User: The target is an HxlR family transcriptional regulator from Bacilli.

Target sequence: MARHLYDQIDVSTDTIEKICPLTLAQDVIAGRWKIIILSHLHEHGVIRFNELLRMVPGVSKGILTRQLRELEEDGLVHREVYKVVPPKVEYSLTGQGKQFQPVLEAMHVWGKMILQDKQTLV

Starting nanobody, numbered sequentially along its chain: QVQLVESGGGLVQAGDSLRLSCAASGRTSSILVMGWFRQAPGKERERVASITWREGSTDYADSVKGRFTISRDNAKRTLYLQMNTLKPEDTAVYYCAALMVSNRTYWGQGTQVTVSS

A model of the two together, with the target as the first chain:
Amino acid sequence: MARHLYDQIDVSTDTIEKICPLTLAQDVIAGRWKIIILSHLHEHGVIRFNELLRMVPGVSKGILTRQLRELEEDGLVHREVYKVVPPKVEYSLTGQGKQFQPVLEAMHVWGKMILQDKQTLV
Amino acid sequence: QVQLVESGGGLVQAGDSLRLSCAASGRTSSILVMGWFRQAPGKERERVASITWREGSTDYADSVKGRFTISRDNAKRTLYLQMNTLKPEDTAVYYCAALMVSNRTYWGQGTQVTVSS
């Protein structure tokens, strides 16, 4: 067993309970395109970088690269590199990334409510 | 990923004060909790103090309460440990650690603190 796992267990429950869940969630999804990236990965499963680039109109290659890296570092996205020439890189959701689905659904519902309000204007 | 580098260790006399710093680089927005740990020769590593990165809530081992103060400066991405009224039993290698959103922990290399009587 690695020593860092033991030390993680040694962090008091009281300390963890002081962390604000909403602020944490906000920081994890902070990024113009992260929610849309997660939505596409949930829908299609496994996606190559250039496919994601086409699926997210308006995102630059540099921004997409950075936001995918952040999602990987936060444990939501898995990045698989295949040792071929040229290299193939694929993205998919981790188990933790799949837990985001109810949040995607709630945002979709809220977005529809906003659109319905526009339709009732005279 | 983050990288942690401790500084401020040294040799001091009992009763003196010492301030440790831990510089964090990389993506610090995914840090949940930071802490100071120490390991004396022949002993297990023990938690000294921890702080929630965003909220600033602190927790201390009983052996250091009232003498040590953990703090952080999010803008400078630096963790501090102010150690007052040092005792020979505080002699140890002190490590900075960060617990991440991913549940991974990153450690610094450690800095030696030696308190002579």
């Amino acid at each position: 067993m690695a020593r860092h796992l033991y030390d993680q267990i040694d962090v008091s429950t009281d300390t963890i309970e002081k962390i604000c869940p909403l602020t944490l969630a906000q920081d994890v999804i902070a990024g113009r395109w992260k929610i849309i990236i997660l939505s596409h990965l949930h829908e299609h499963g496994v996606i190559r970088f250039n496919e994601l680039l086409r699926m997210v109109p308006g995102v630059s290659k540099g921004i997409l690269t950075r936001q995918l890296r952040e999602l990987e570092e936060d444990g939501l996205v898995h990045r698989e590199v295949y040792k071929v020439v040229p290299p193939k890189v694929e993205y998919s959701l981790t188990g933790q990334g799949k837990q985001f689905q109810p949040v995607l659904e709630a945002m979709h519902v809220w977005g529809k409510m906003i659109l319905q309000d526009k339709q009732t204007l005279v | 990923q983050v990288q942690l580098v401790e500084s401020g260790g040294g040799l001091v006399q009992a009763g003196d004060s010492l301030r440790l710093s831990c510089a964090a680089s990389g993506r610090t927005s995914s840090i949940l909790v930071m802490g100071w740990f120490r390991q004396a020769p022949g002993k297990e590593r023990e938690r000294v103090a921890s702080i929630t990165w965003r909220e600033g809530s602190t927790d201390y081992a009983d052996s250091v309460k009232g003498r040590f103060t953990i703090s952080r400066d999010n803008a400078k991405r630096t963790l501090y440990l102010q150690m007052n009224t040092l005792k020979p039993e505080d002699t140890a290698v002190y490590y900075c650690a960060a617990l991440m959103v991913s549940n991974r922990t990153y450690w610094g290399q450690g800095t030696q603190v030696t308190v002579s009587s």

Expert: Every structure and binding outcome here comes from computation rather than experiment.

User: Rank L32T+V33S against the parent, our starting nanobody: which binds more strongly?

Expert: The parent, by a wide predicted margin. In CDR1, L32 rests against target L24 and V33 against target T15, whereas the mutant has no reliable pose. Smaller, polar side chains probably give up useful nonpolar packing, though neither mutation can be blamed alone.

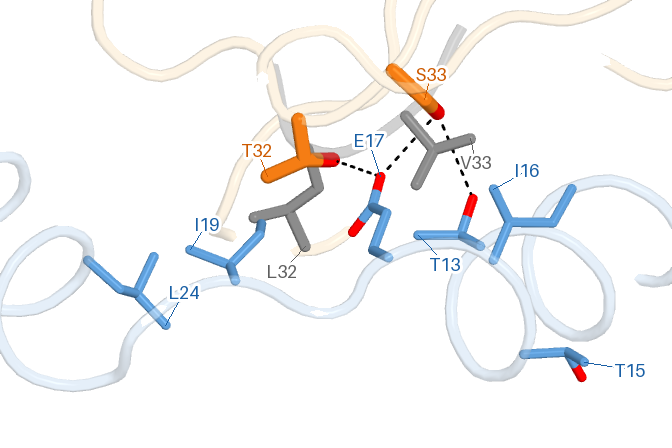
L32T+V33S near target T15, I19 and L24, with old side chains gray, new ones orange and target residues blue. Dashes in these pictures mark polar contacts in a single prediction; some don't hold up in repeat predictions, and the text doesn't count them.

User: Give me a call on D59Y+N103T: keep, cut, or indifferent?

Expert: Cut; predicted binding worsens. D59 in CDR2 hydrogen-bonds to target S12, while N103 in CDR3 only grazes target Q8. The mutant cannot be placed with confidence, so its contacts offer no explanation.

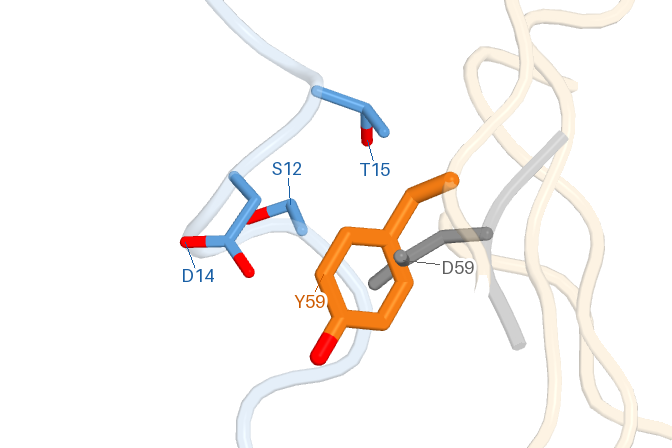
D59Y near target S12, D14 and T15.

User: Would the R27L mutant bind more weakly than the parent, or more strongly?

Expert: Far more weakly, the prediction says. R27 in CDR1 forms salt bridges with target E70 and D74, and with leucine no dependable pose emerges. A purely hydrocarbon side chain probably suits this acidic patch poorly.

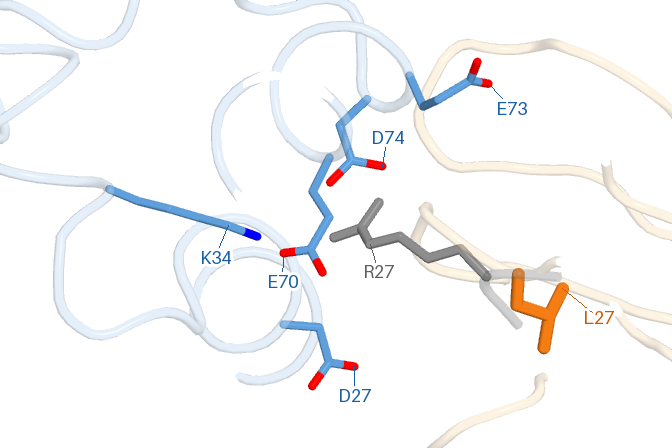
R27L near target K34, E70 and D74.

User: Were the binder to carry R27M+V101W, how would it fare?

Expert: It is predicted to fare far worse, with no settled pose. Methionine cannot make R27's salt bridges, and tryptophan may crowd the spot where CDR3's V101 meets target V28. Either or both could be responsible.

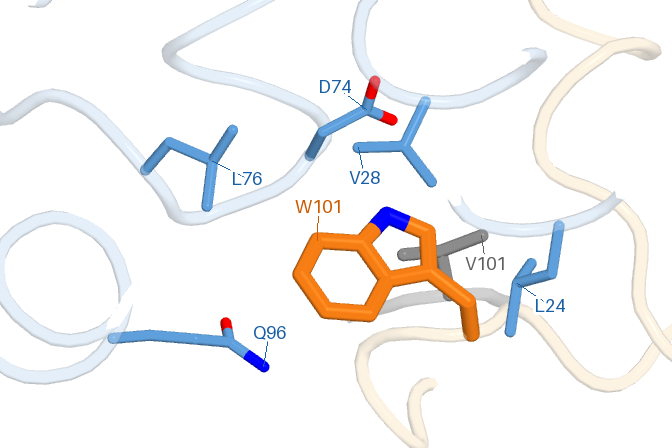
V101W near target L24, V28 and Q96.

User: Would S29K+N103K tighten or loosen the grip on the target?

Expert: Tighten it, as modelled, so this mutant becomes the parent. The lysines' own contacts do not explain the gain: K29 in CDR1 brushes target D27 just as serine does, and K103 in CDR3 has no steady partner. Nearby, however, binder R27 gains packing against target D74, and binder S30 gains a hydrogen bond to it.

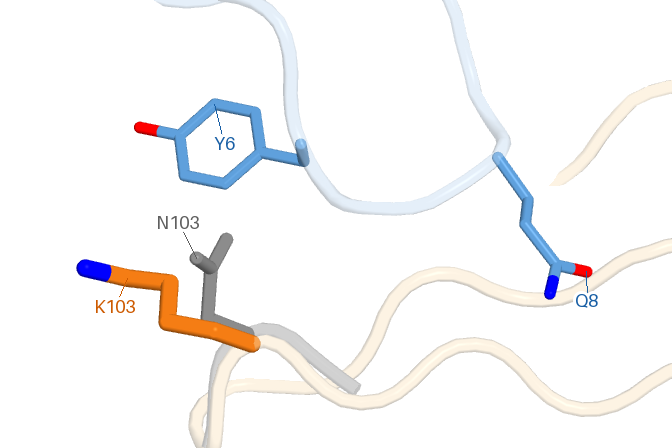
N103K near target Y6 and Q8.

User: If we make R27Y, do we lose affinity?

Expert: No, predicted affinity is about the same, and the parent stays. Tyrosine gives up the salt bridges but lies against target E70 and E73, and removes a positive charge close to target K34. Binder S50 and D59 also gain hydrogen bonds to target T15 and S12. These changes may offset one another.

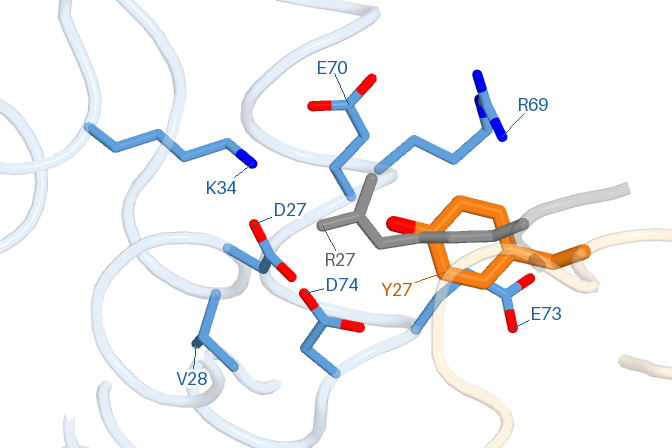
R27Y near target K34, E70, E73 and D74.

User: Rank D59L against the parent: which binds more strongly?

Expert: The parent is predicted to be stronger. Its D59 now only skims target T15, and leucine makes similarly faint contact with target S12 and T15. A hydrophobic group may be ill suited to this polar edge, but the contacts say little.

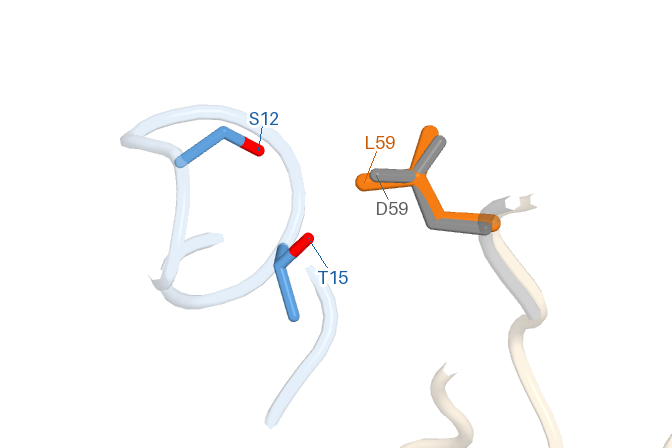
D59L near target S12 and T15.

User: Your call on S57D: keep, cut, or indifferent?

Expert: Indifferent; computed binding is flat, so S57 stays. Both residues lean on target K18 from CDR2, and aspartate forms no salt bridge with it despite the opposite charge.

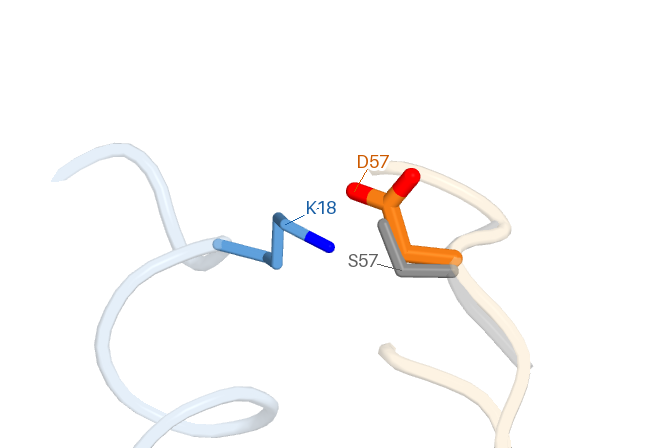
S57D beside target K18.

User: Would T105V make binding weaker or stronger?

Expert: Stronger, by prediction, and it is carried forward. T105 in CDR3 touches target D7, Q8 and I9 and hydrogen-bonds to the D7 backbone. Valine loses that bond but keeps the I9 contact, while framework R47 gains a salt bridge with target D10. A methyl in place of the hydroxyl plausibly suits the nonpolar I9 better.

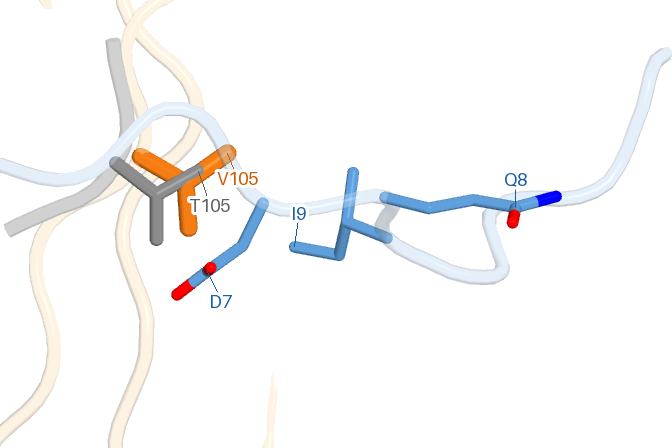
T105V near target D7, Q8 and I9.

User: How would the binder fare with L32M?

Expert: Better than the parent in the model, so M32 is retained. Leucine contacts target I19 and L24; methionine here contacts just L24, while framework W107 gains packing against target I9. The flexible, still hydrophobic side chain may let the binder settle more comfortably.

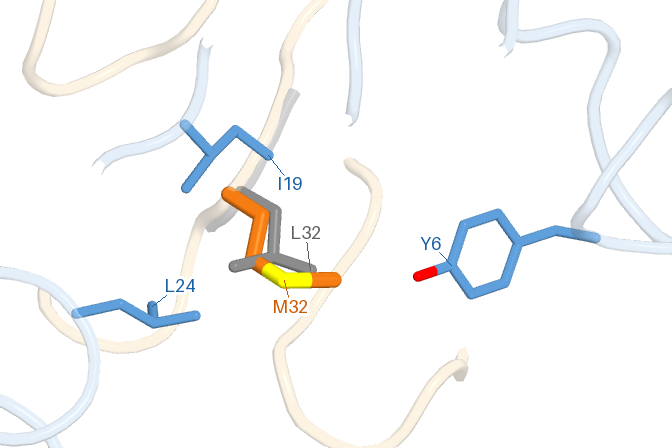
L32M near target Y6, I19 and L24.

User: Would R27Y+L99F tighten or loosen the grip?

Expert: Loosen it, according to the prediction. Binder Y27 trades the salt bridges for a hydrogen bond to target D74, and F99 in CDR3 adds target V11 to leucine's contacts with Y6 and I9. Binder K29 gains a salt bridge to target E70, but packing is lost between binder R47 and target D10, and between binder R54 and target T23 and L24. R27Y alone is neutral in an earlier parent, which points tentatively to phenylalanine's bulk.

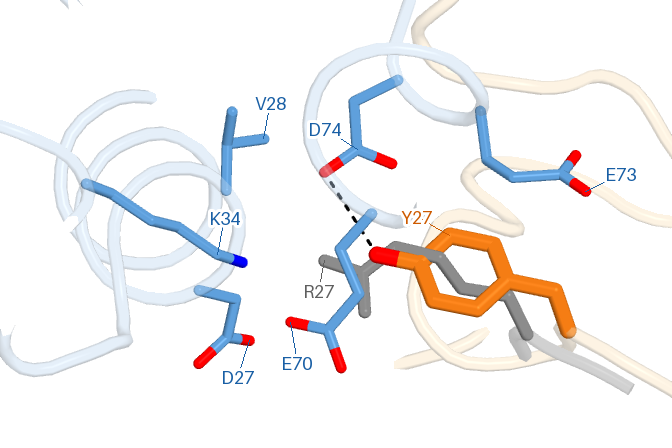
R27Y near target E70, E73 and D74.

User: If we make M32V+S102L, do we lose affinity?

Expert: Yes, predicted affinity falls sharply, and no trustworthy pose remains. Binder M32 sits against target L24, and CDR3's S102 against target D74. Valine may be too short, or leucine too bulky and greasy beside an acid; the pair leaves that unresolved.

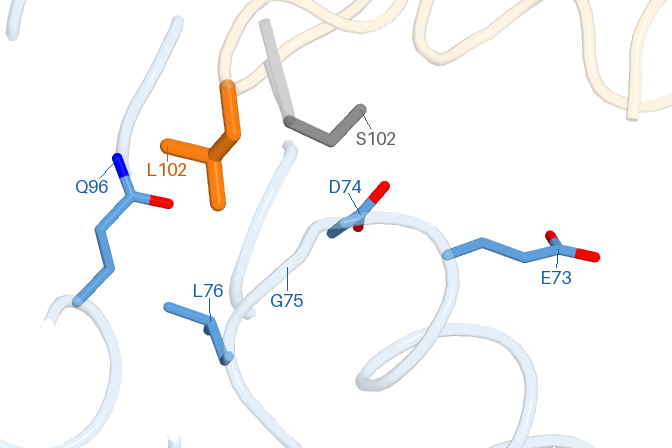
S102L near target E73, D74 and Q96.

User: Rank R27Q against the parent: which binds more strongly?

Expert: The parent, and the computed gap is large. Glutamine loses both salt bridges and scarcely reaches target E70, E73 and D74, while binder V33 and R54 also lose packing. Polarity alone seems insufficient without arginine's charge pairing or tyrosine's broad contact.

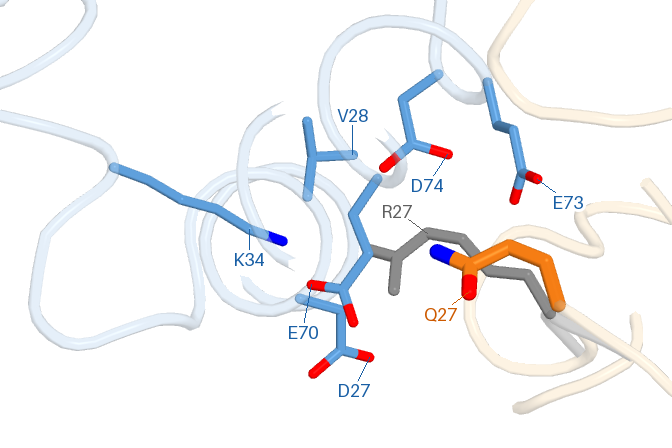
R27Q near target E70, E73 and D74.

User: Keep, cut, or indifferent on S30T+R54K?

Expert: Keep; predicted binding improves, making this the parent. T30 in CDR1 preserves serine's hydrogen bond to target D74 and adds packing against target D27, V28 and D74. K54 in CDR2 retains the salt bridge to target D27 and the contact with T23, though it packs less widely than arginine. Threonine's extra methyl is a plausible cause, but neither mutation is tested alone.

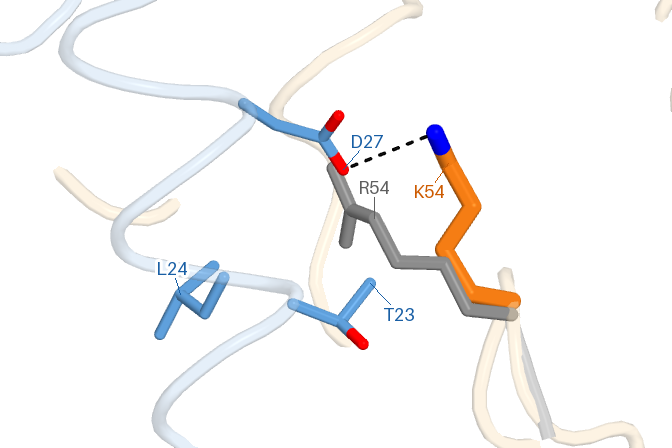
R54K near target T23, L24 and D27.

User: Would the T30S+K103N mutant be weaker or stronger?

Expert: Weaker is the prediction. Binder S30 keeps the hydrogen bond to target D74 but loses threonine's packing. Binder K103 lies against target L5 and Y6 in this parent, whereas asparagine reaches only Y6. Both reversions shed contact, so both may contribute.

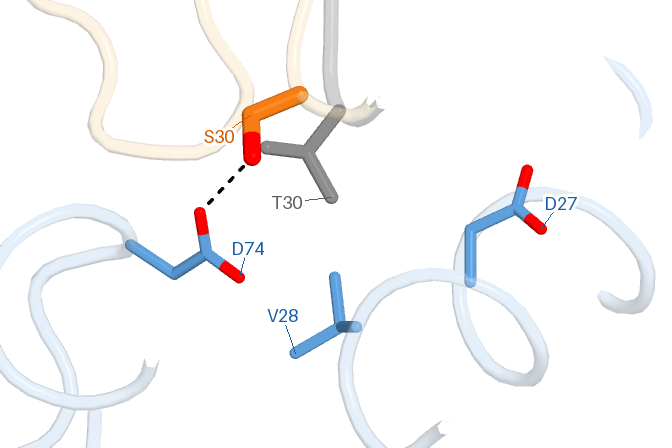
T30S near target D27, V28 and D74.

User: Were the binder to carry R27W+E55M, how would it fare?

Expert: Far worse in the model, and the pose shifts. Binder R27 bridges to target E70 and D74, while CDR2's E55 touches target I19 and hydrogen-bonds to the backbone of target C20. Neither replacement holds a lasting contact, so the mutant probably suffers from releasing two polar attachments together.

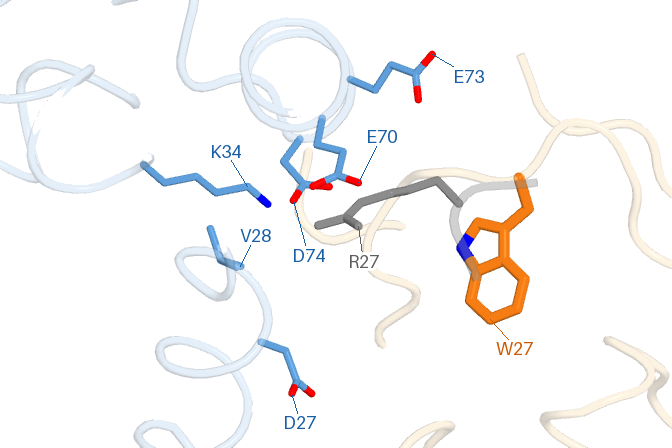
R27W near target K34, E70 and D74.

User: Would T52L tighten or loosen the grip?

Expert: It is expected to loosen it. T52 in CDR2 fits against target T15 and I19, and leucine reaches K18 as well. However, binder V33 loses target V11 and T15, and framework F37 loses target D10. The larger side chain may prop its neighbours away.

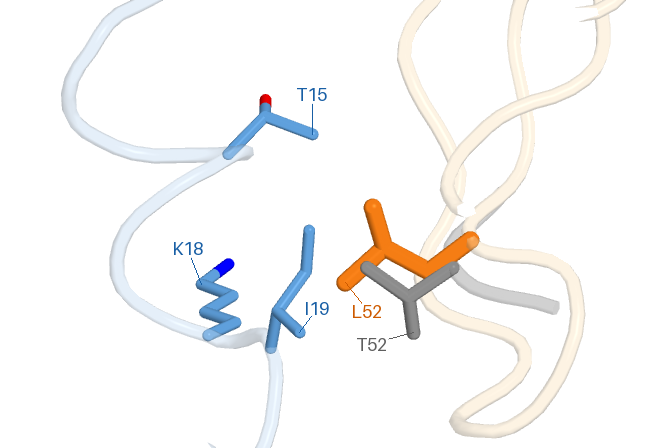
T52L near target T15, K18 and I19.

User: Which design is best overall, and what does this target want?

Expert: The best carries S29K+S30T+L32M+R54K+N103K+T105V. It has a confidently modelled interface and is predicted to bind far better than the starting nanobody.

Its sequence: QVQLVESGGGLVQAGDSLRLSCAASGRTKTIMVMGWFRQAPGKERERVASITWKEGSTDYADSVKGRFTISRDNAKRTLYLQMNTLKPEDTAVYYCAALMVSKRVYWGQGTQVTVSS

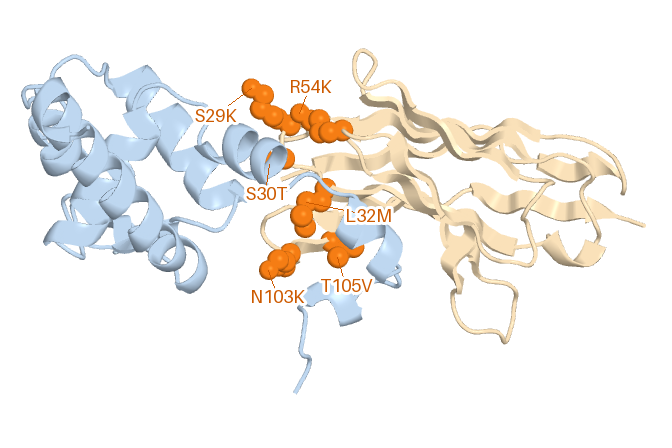
The whole final complex, with the target pale blue, the binder pale orange and side chains that differ from the start as orange spheres.

At the target's acidic E70, E73 and D74, the predictions favor arginine at binder position 27, with tyrosine an even trade in the one parent where it is tried alone. Beside it, binder T30 offers both a hydroxyl and packing. In CDR2, the favored design pairs a positive residue at 54 with target D27 and keeps E55 bonded to the target's C20 backbone.

For the nonpolar surfaces, the predictions favor hydrophobic side chains of moderate size: binder M32 against target I19 and L24, V33 against target V11 and T15, V101 against target L24 and V28, and L99 and V105 around target I9. Framework F37 and W107 also meet that isoleucine, framework R47 pairs with target D10, and binder K103 lies along target L5 and Y6.

The predictions disfavor leucine or glutamine at binder position 27, and leucine at 52 or 59. Judging only from paired mutations, they also caution against shrinking 32 and 33, adding bulk at 99, 101 or 102, and replacing E55 with methionine.